Q: How does a small protein grip a surface where hydrophobic patches lie among charged side chains?

A: It has to cover the patches while leaving nearby polar groups with partners or water. Here the target is an alkylhydroperoxidase family enzyme from Bacillota, facing a 63-residue minibinder. The structures and binding effects are a model's predictions, presumably sensible but never measured.

Q: The target is: MAYISQIEYEKASDEVKHQIDRQISENGRITNMKLTLLHSLPSYHALMEWYPLEKTIEQFLGERAVNFFCYAISTENDCLICSVFFRKILKDLNIDFNTFQFTEEEDILIRYGRAIVNDANHVPEEVFDELKKHWNEEQIVAITAFATIMIATNLINKILQVDLDDYLKAYTKD

The starting binder is: SRTYTEEELEAMRAIAERVLEETGAKEDAKEFRSLMESNESPTIKYRQAEAIANRASKKALRR

Predicted structure:
Amino acid sequence: MAYISQIEYEKASDEVKHQIDRQISENGRITNMKLTLLHSLPSYHALMEWYPLEKTIEQFLGERAVNFFCYAISTENDCLICSVFFRKILKDLNIDFNTFQFTEEEDILIRYGRAIVNDANHVPEEVFDELKKHWNEEQIVAITAFATIMIATNLINKILQVDLDDYLKAYTKD
Amino acid sequence: SRTYTEEELEAMRAIAERVLEETGAKEDAKEFRSLMESNESPTIKYRQAEAIANRASKKALRR
Repeated sequence: MAYISQIEYEKASDEVKHQIDRQISENGRITNMKLTLLHSLPSYHALMEWYPLEKTIEQFLGERAVNFFCYAISTENDCLICSVFFRKILKDLNIDFNTFQFTEEEDILIRYGRAIVNDANHVPEEVFDELKKHWNEEQIVAITAFATIMIATNLINKILQVDLDDYLKAYTKD
Repeated sequence: SRTYTEEELEAMRAIAERVLEETGAKEDAKEFRSLMESNESPTIKYRQAEAIANRASKKALRR
């Protein structure tokens, strides 16, 4: 059993029910992490800013690059529930992990995400030099803000030892 | 610390096995197989399988 129970829909407040219904309508499901976060609506709302931040950076990075960035952060941060989630998305985008090649922008993003996870106090100066070749300051701030909320998502799952979601069982089918 | 049941272990085992297969991490896959065949508790198997899968995933991106 996880350290924190998941919200039971039938016993939830009207506002929590509304948020559950919204997640199912927009995303087709609600994850165990979100049912855990919903014990605290302010905490849930804070972590849900992941979505508008993701949409912001996707506009100039593209869907594939954002998912590789998330995958790199989540694997580096040892969050299996998160890394499997993004690995499945990348497979659905027809990425063959044995043969694909990163674009220059993807390579920079992966190195940046890894550096942040490994030691945010000492991100190498040359990584910032490479970021500036491709993106302006507004874009770099957006990329960085998104990375930190991706890490926060990793940490919530790890610290509270959130249960593996049922939909990840489809990932295991051969 | 948290404990895991046989059913929870089965879910983690299936995910870890798939990750190891897809990353091609032969040494990690050998370690995983030995772990699953051992007499360790479901909790120890769960935690160590998760660690092995995470390690394999991280290695696959370090180039």

Binder Lys58 lies against target Thr75 and Glu76 and pairs with Asp78. What is the predicted effect of Lys58 to Tyr?

A: Negative, strongly. Tyrosine trades those partners for target Arg114, and losing a positive charge beside an acidic patch probably hurts.

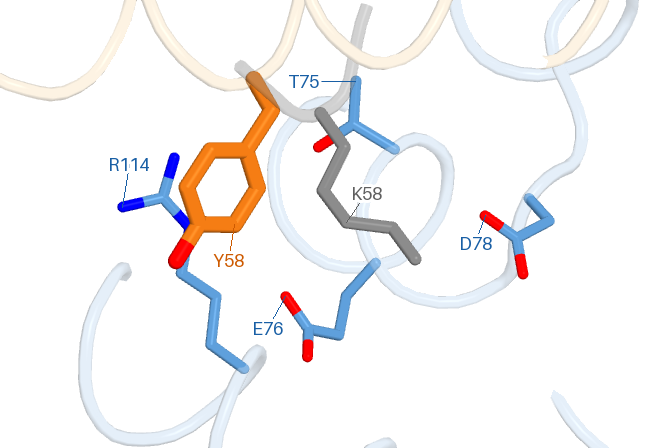
Lys58 to Tyr, with the old side chain gray, the new one orange, and target Thr75, Glu76, Asp78 and Arg114 blue. The close-ups each come from a single predicted structure, whose polar contacts are dashed; the discussion ignores those that don't recur across predictions.

Q: Binder Ser57 touches target Thr75. Is Ser57 to Glu predicted to bind worse than the start?

A: No, better, and it becomes the running best. Glutamate keeps that contact and hydrogen-bonds to target Tyr71 and Ser83, apparently through its longer reach.

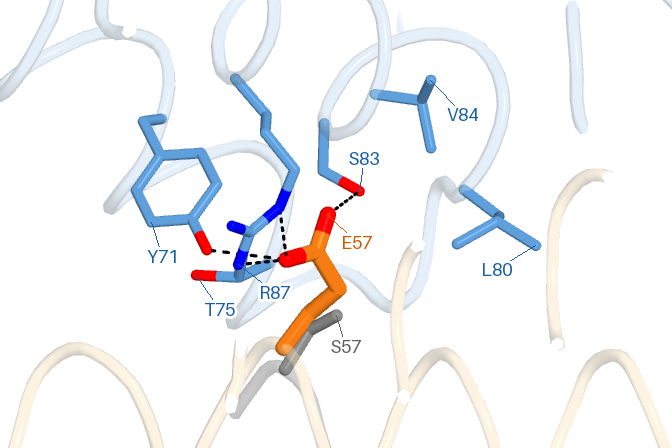
Ser57 to Glu, near target Tyr71, Thr75, Ser83 and Arg87.

Q: Binder Arg47 has no steady partner, Ala53 touches target Leu80, and Lys58 meets the acidic patch. Is combining Arg47 to Met, Ala53 to Trp and Lys58 to Arg likely to be harmful?

A: Yes, likely very harmful. The binder cannot be placed reliably. Tryptophan may crowd Leu80, but no substitution can be blamed individually.

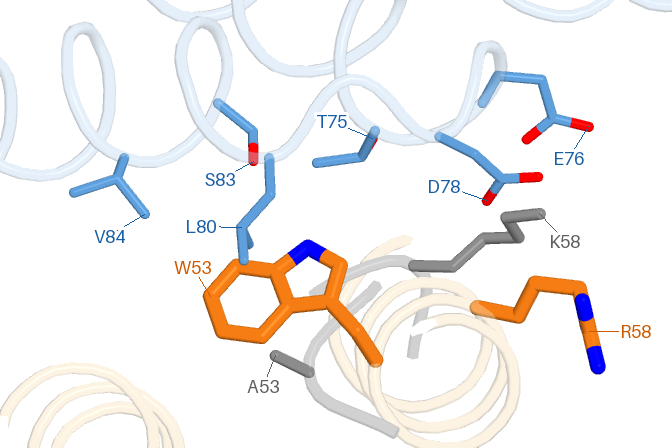
Lys58 to Arg and Ala53 to Trp, overlaid on the earlier pose near target Asp78 and Leu80.

Q: Binder Arg18 rests on target Tyr171 and Thr172, hydrogen-bonding to the former's backbone. What effect is expected from Arg18 to Lys?

A: Neutral, so the running best stays. Lysine keeps the charge and packing and bonds to the backbone of target Asp174 instead, seemingly an even trade.

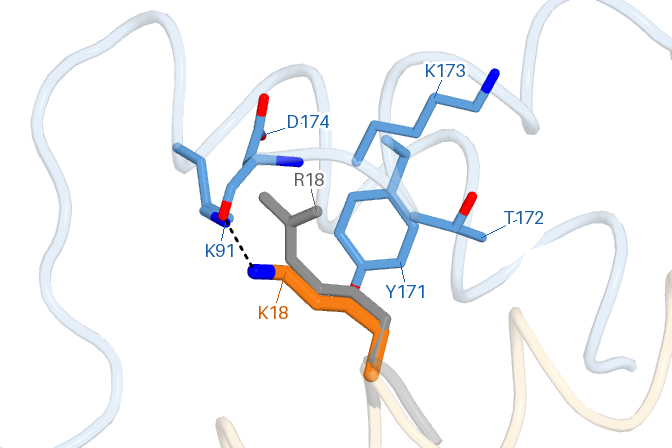
Arg18 to Lys, near target Tyr171, Thr172 and Asp174.

Q: The next round combines that substitution with Ile15 to Leu and Arg47 to Tyr. Binder Ile15 touches target Val84, Leu164, Leu168 and Thr172. Is modelled binding worse?

A: No, better, and all three carry forward. Leu15 exchanges target Leu168 for Leu80, Lys18 again reaches Asp174, and Tyr47 hydrogen-bonds to target Gln161. Lys18 alone is neutral, so the gain probably involves the others, in unknown shares.

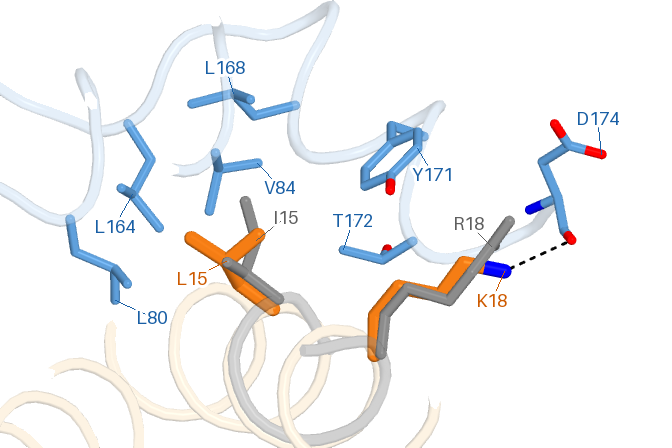
Ile15 to Leu and Arg18 to Lys, near target Leu80, Val84, Leu164 and Asp174.

Q: Binder Glu50 leans on target Leu80. Is Glu50 to Pro likely to hurt?

A: Yes, likely a great deal. Proline still touches Leu80, but the binder shifts and its Arg2 loses bonds to target Tyr3, Gln161 and Asp163. Lacking a backbone NH, proline plausibly distorts the third helix.

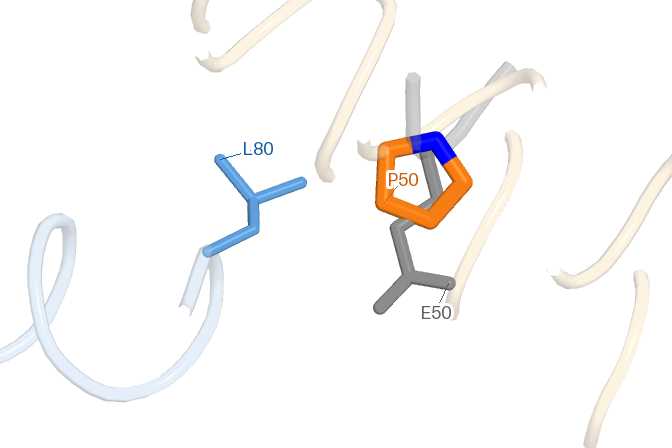
Glu50 to Pro, beside target Leu80.

Q: Binder Asn54 hydrogen-bonds to the target backbone at Asp78 and Leu80. What is the predicted effect of Asn54 to Tyr?

A: Sharply negative. No dependable arrangement emerges, perhaps because a bulky ring cannot reproduce the small amide's bonds.

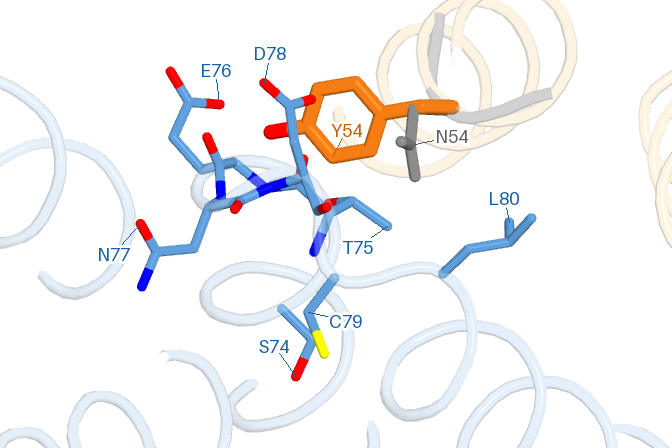
Asn54 to Tyr, overlaid on the earlier pose near target Asp78, Cys79 and Leu80.

Q: Binder Leu61 nestles among target Phe68, Tyr71, Ala72 and Phe102. Is Leu61 to Met expected to bind worse?

A: Yes, far worse, with the binder's placement left uncertain. This aromatic pocket may prefer branched leucine to flexible methionine.

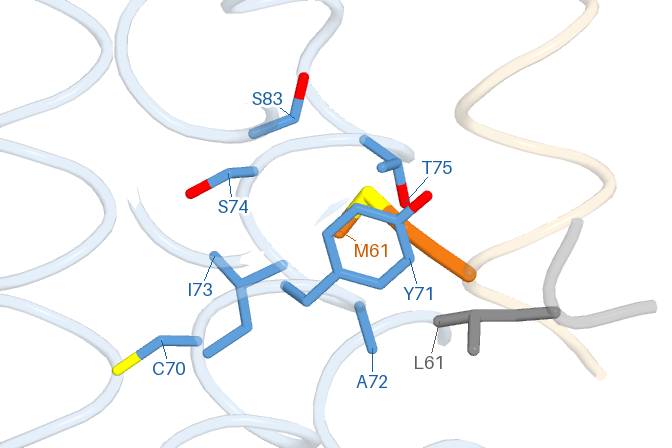
Leu61 to Met, overlaid on the earlier pose near target Tyr71 and Ala72.

Q: Binder Ala14 touches target Thr172. Is Ala14 to Gly likely to be harmful?

A: No, likely neutral, and it is not kept. Glycine only grazes Thr172, suggesting that this contact matters little.

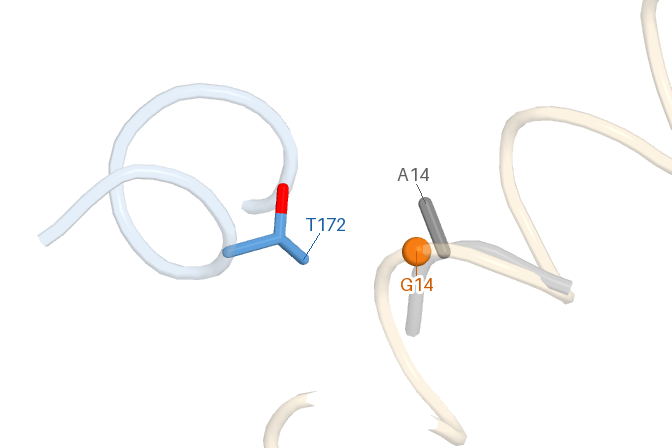
Ala14 to Gly, beside target Thr172.

Q: Back at binder Asn54, with its bonds to the target backbone, what is the computed effect of Asn54 to Arg?

A: Strongly negative. Arginine finds no lasting partner, and binder Arg2 loses target Ala2 and Tyr3. As with tyrosine, a larger group seems unable to replace the amide.

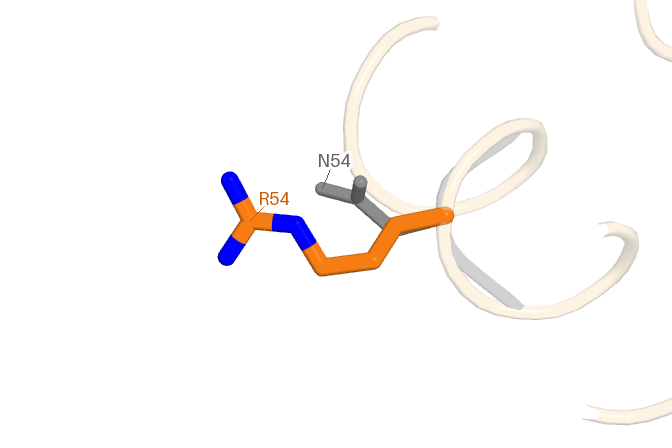
Asn54 to Arg, with the old binder overlaid on the new pose and no target residue near enough to draw.

Q: Binder Lys18 touches target Tyr171, Thr172 and Asp174 but sits near positive Lys91. Is Lys18 to Glu predicted to bind worse?

A: Yes, worse. Glutamate forms a salt bridge with Lys91 but loses Thr172 and Asp174, while binder Glu57 loses a bridge to target Arg87. The losses apparently outweigh the new pairing.

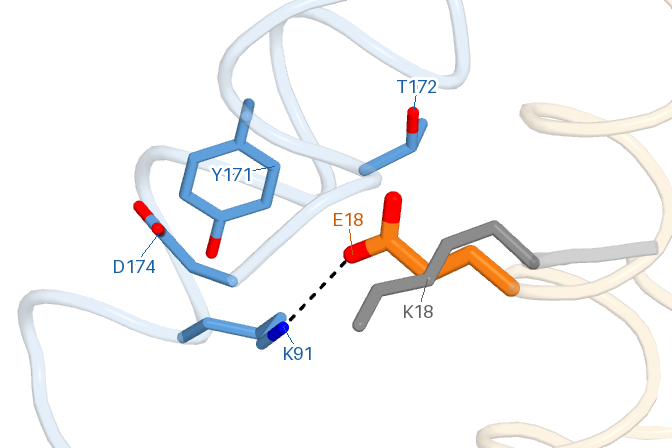
Lys18 to Glu, near target Lys91, Tyr171, Thr172 and Asp174.

Q: Binder Tyr4 only brushes target Gln161. Is Tyr4 to Asn likely to do harm?

A: Yes, likely harmful. Asparagine makes no stable contact, and binder Arg2 loses target Met1 and Ala2. The ring may help position the binder's opening loop.

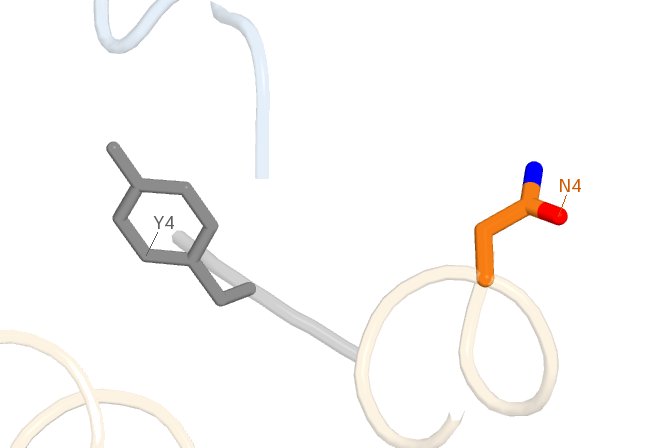
Tyr4 to Asn, with the old binder overlaid on the new pose and no target residue within drawing range.

Q: Binder Ser1 grazes target Tyr3. What effect is predicted for Ser1 to Leu?

A: Neutral, so serine stays. Leucine also just skims Tyr3, probably burying little at this chain end.

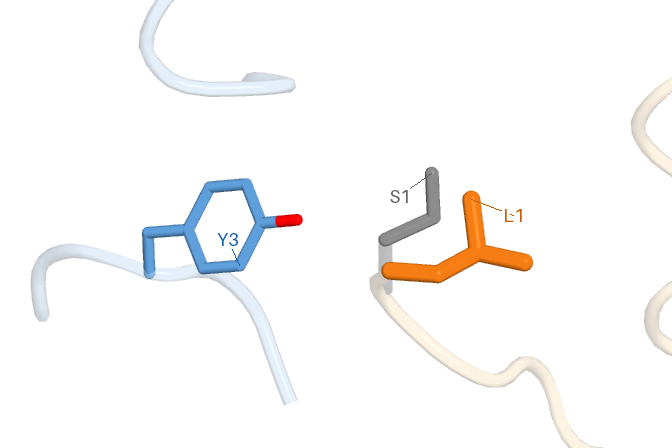
Ser1 to Leu, beside target Tyr3.

Q: Binder Ala60 scarcely reaches target Tyr71 and Arg87. Is Ala60 to Val modelled as worse than the running best?

A: No, better, and it is kept. Valine sits against target Tyr71 and Phe97, plausibly filling spare hydrophobic space. Binder Glu22 also regains a salt bridge with target Arg87.

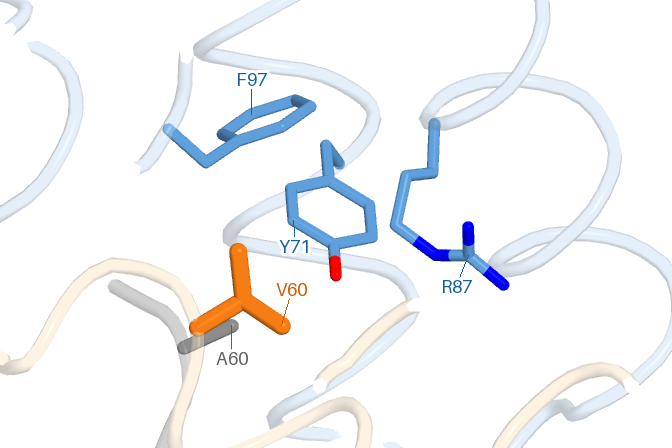
Ala60 to Val, near target Tyr71, Arg87 and Phe97.

Q: Binder Lys18 still meets target Tyr171, Thr172 and Asp174. Is Lys18 to Phe likely to hurt?

A: Yes, likely harmful. Of those partners, phenylalanine keeps only Tyr171, as glutamate does. The position seems to need a long hydrogen-bond donor such as lysine or arginine.

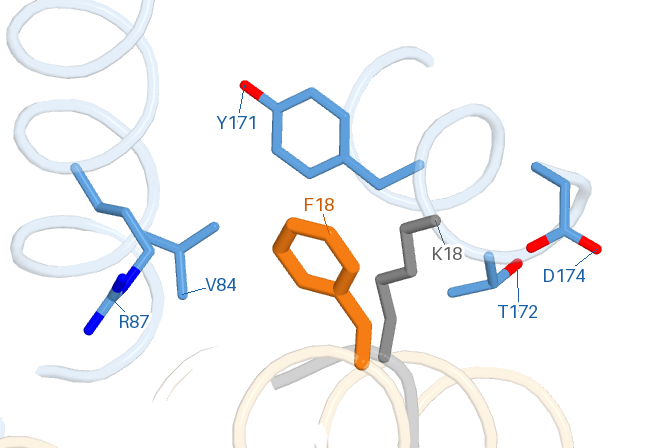
Lys18 to Phe, near target Tyr171, Thr172 and Asp174.

Q: Binder Ser1 skims target Tyr3, Glu8 sits near negative Asp163, and Ala53 touches Leu80. What is the predicted joint effect of Ser1 to Thr, Glu8 to Lys and Ala53 to Val?

A: Heavily negative. Thr1 has no steady partner, Lys8 pairs with Asp163 and touches target Met1, and Val53 keeps Leu80. Binder Arg2 loses target Met1 and Ala2. Lysine may compete with Arg2, or valine may crowd Leu80, but this round cannot separate the causes.

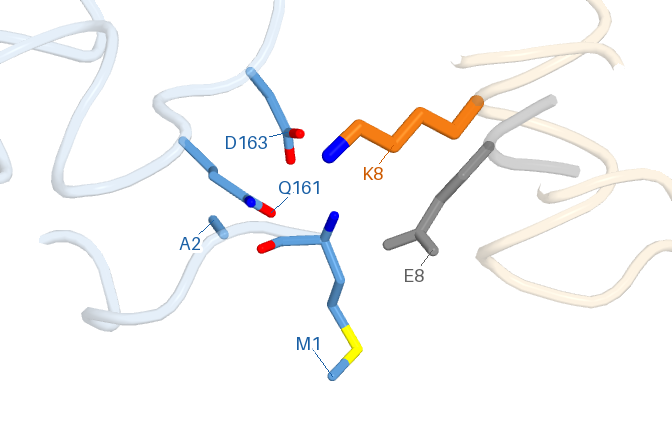
Glu8 to Lys, near target Met1, Ala2, Gln161 and Asp163.

Q: Which design is best overall?

A: The one carrying Ile15 to Leu, Arg18 to Lys, Arg47 to Tyr, Ser57 to Glu and Ala60 to Val. It is predicted to bind far better than the start, with a confidently modelled interface.

Its sequence is: SRTYTEEELEAMRALAEKVLEETGAKEDAKEFRSLMESNESPTIKYYQAEAIANRAEKKVLRR

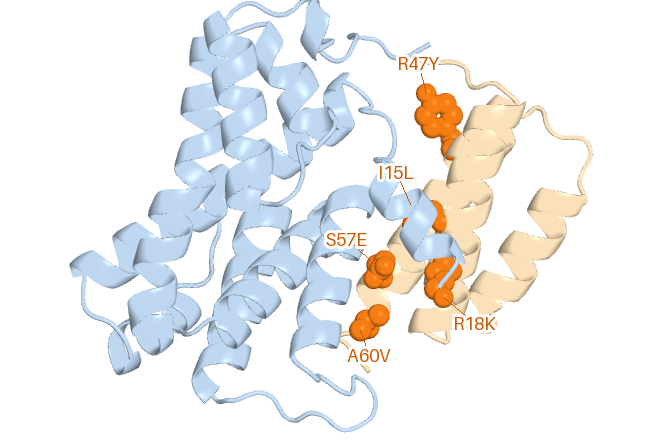
The final complex, with the target pale blue, the binder pale orange and the substituted side chains as orange spheres.

Q: What does this target want from a binder?

A: The predictions favor closely fitted aliphatic groups: binder Val60 and Leu61 in the aromatic pocket around target Tyr71 and Phe97, and binder Met12, Leu15 and Ala53 around target Leu80.

They also favor polar groups of suitable reach. Binder Asn54 bonds to the target backbone, as does lysine or arginine at binder position 18. Binder Glu57 meets target Tyr71 and Arg87, binder Glu22 pairs with target Arg87 and Lys91, and binder Lys58 pairs with target Asp78. Binder Arg2 holds the target's amino terminus and Asp163, while binder Tyr4 and Tyr47 meet target Gln161. Of these, Arg2, Met12 and Glu22 are never varied, so their importance is inferred from contacts.

The predictions disfavor proline at binder position 50, bulk at 54, tyrosine at 58, methionine at 61, asparagine at 4, and glutamate or phenylalanine at 18. They also caution against gaining a salt bridge at the cost of existing contacts.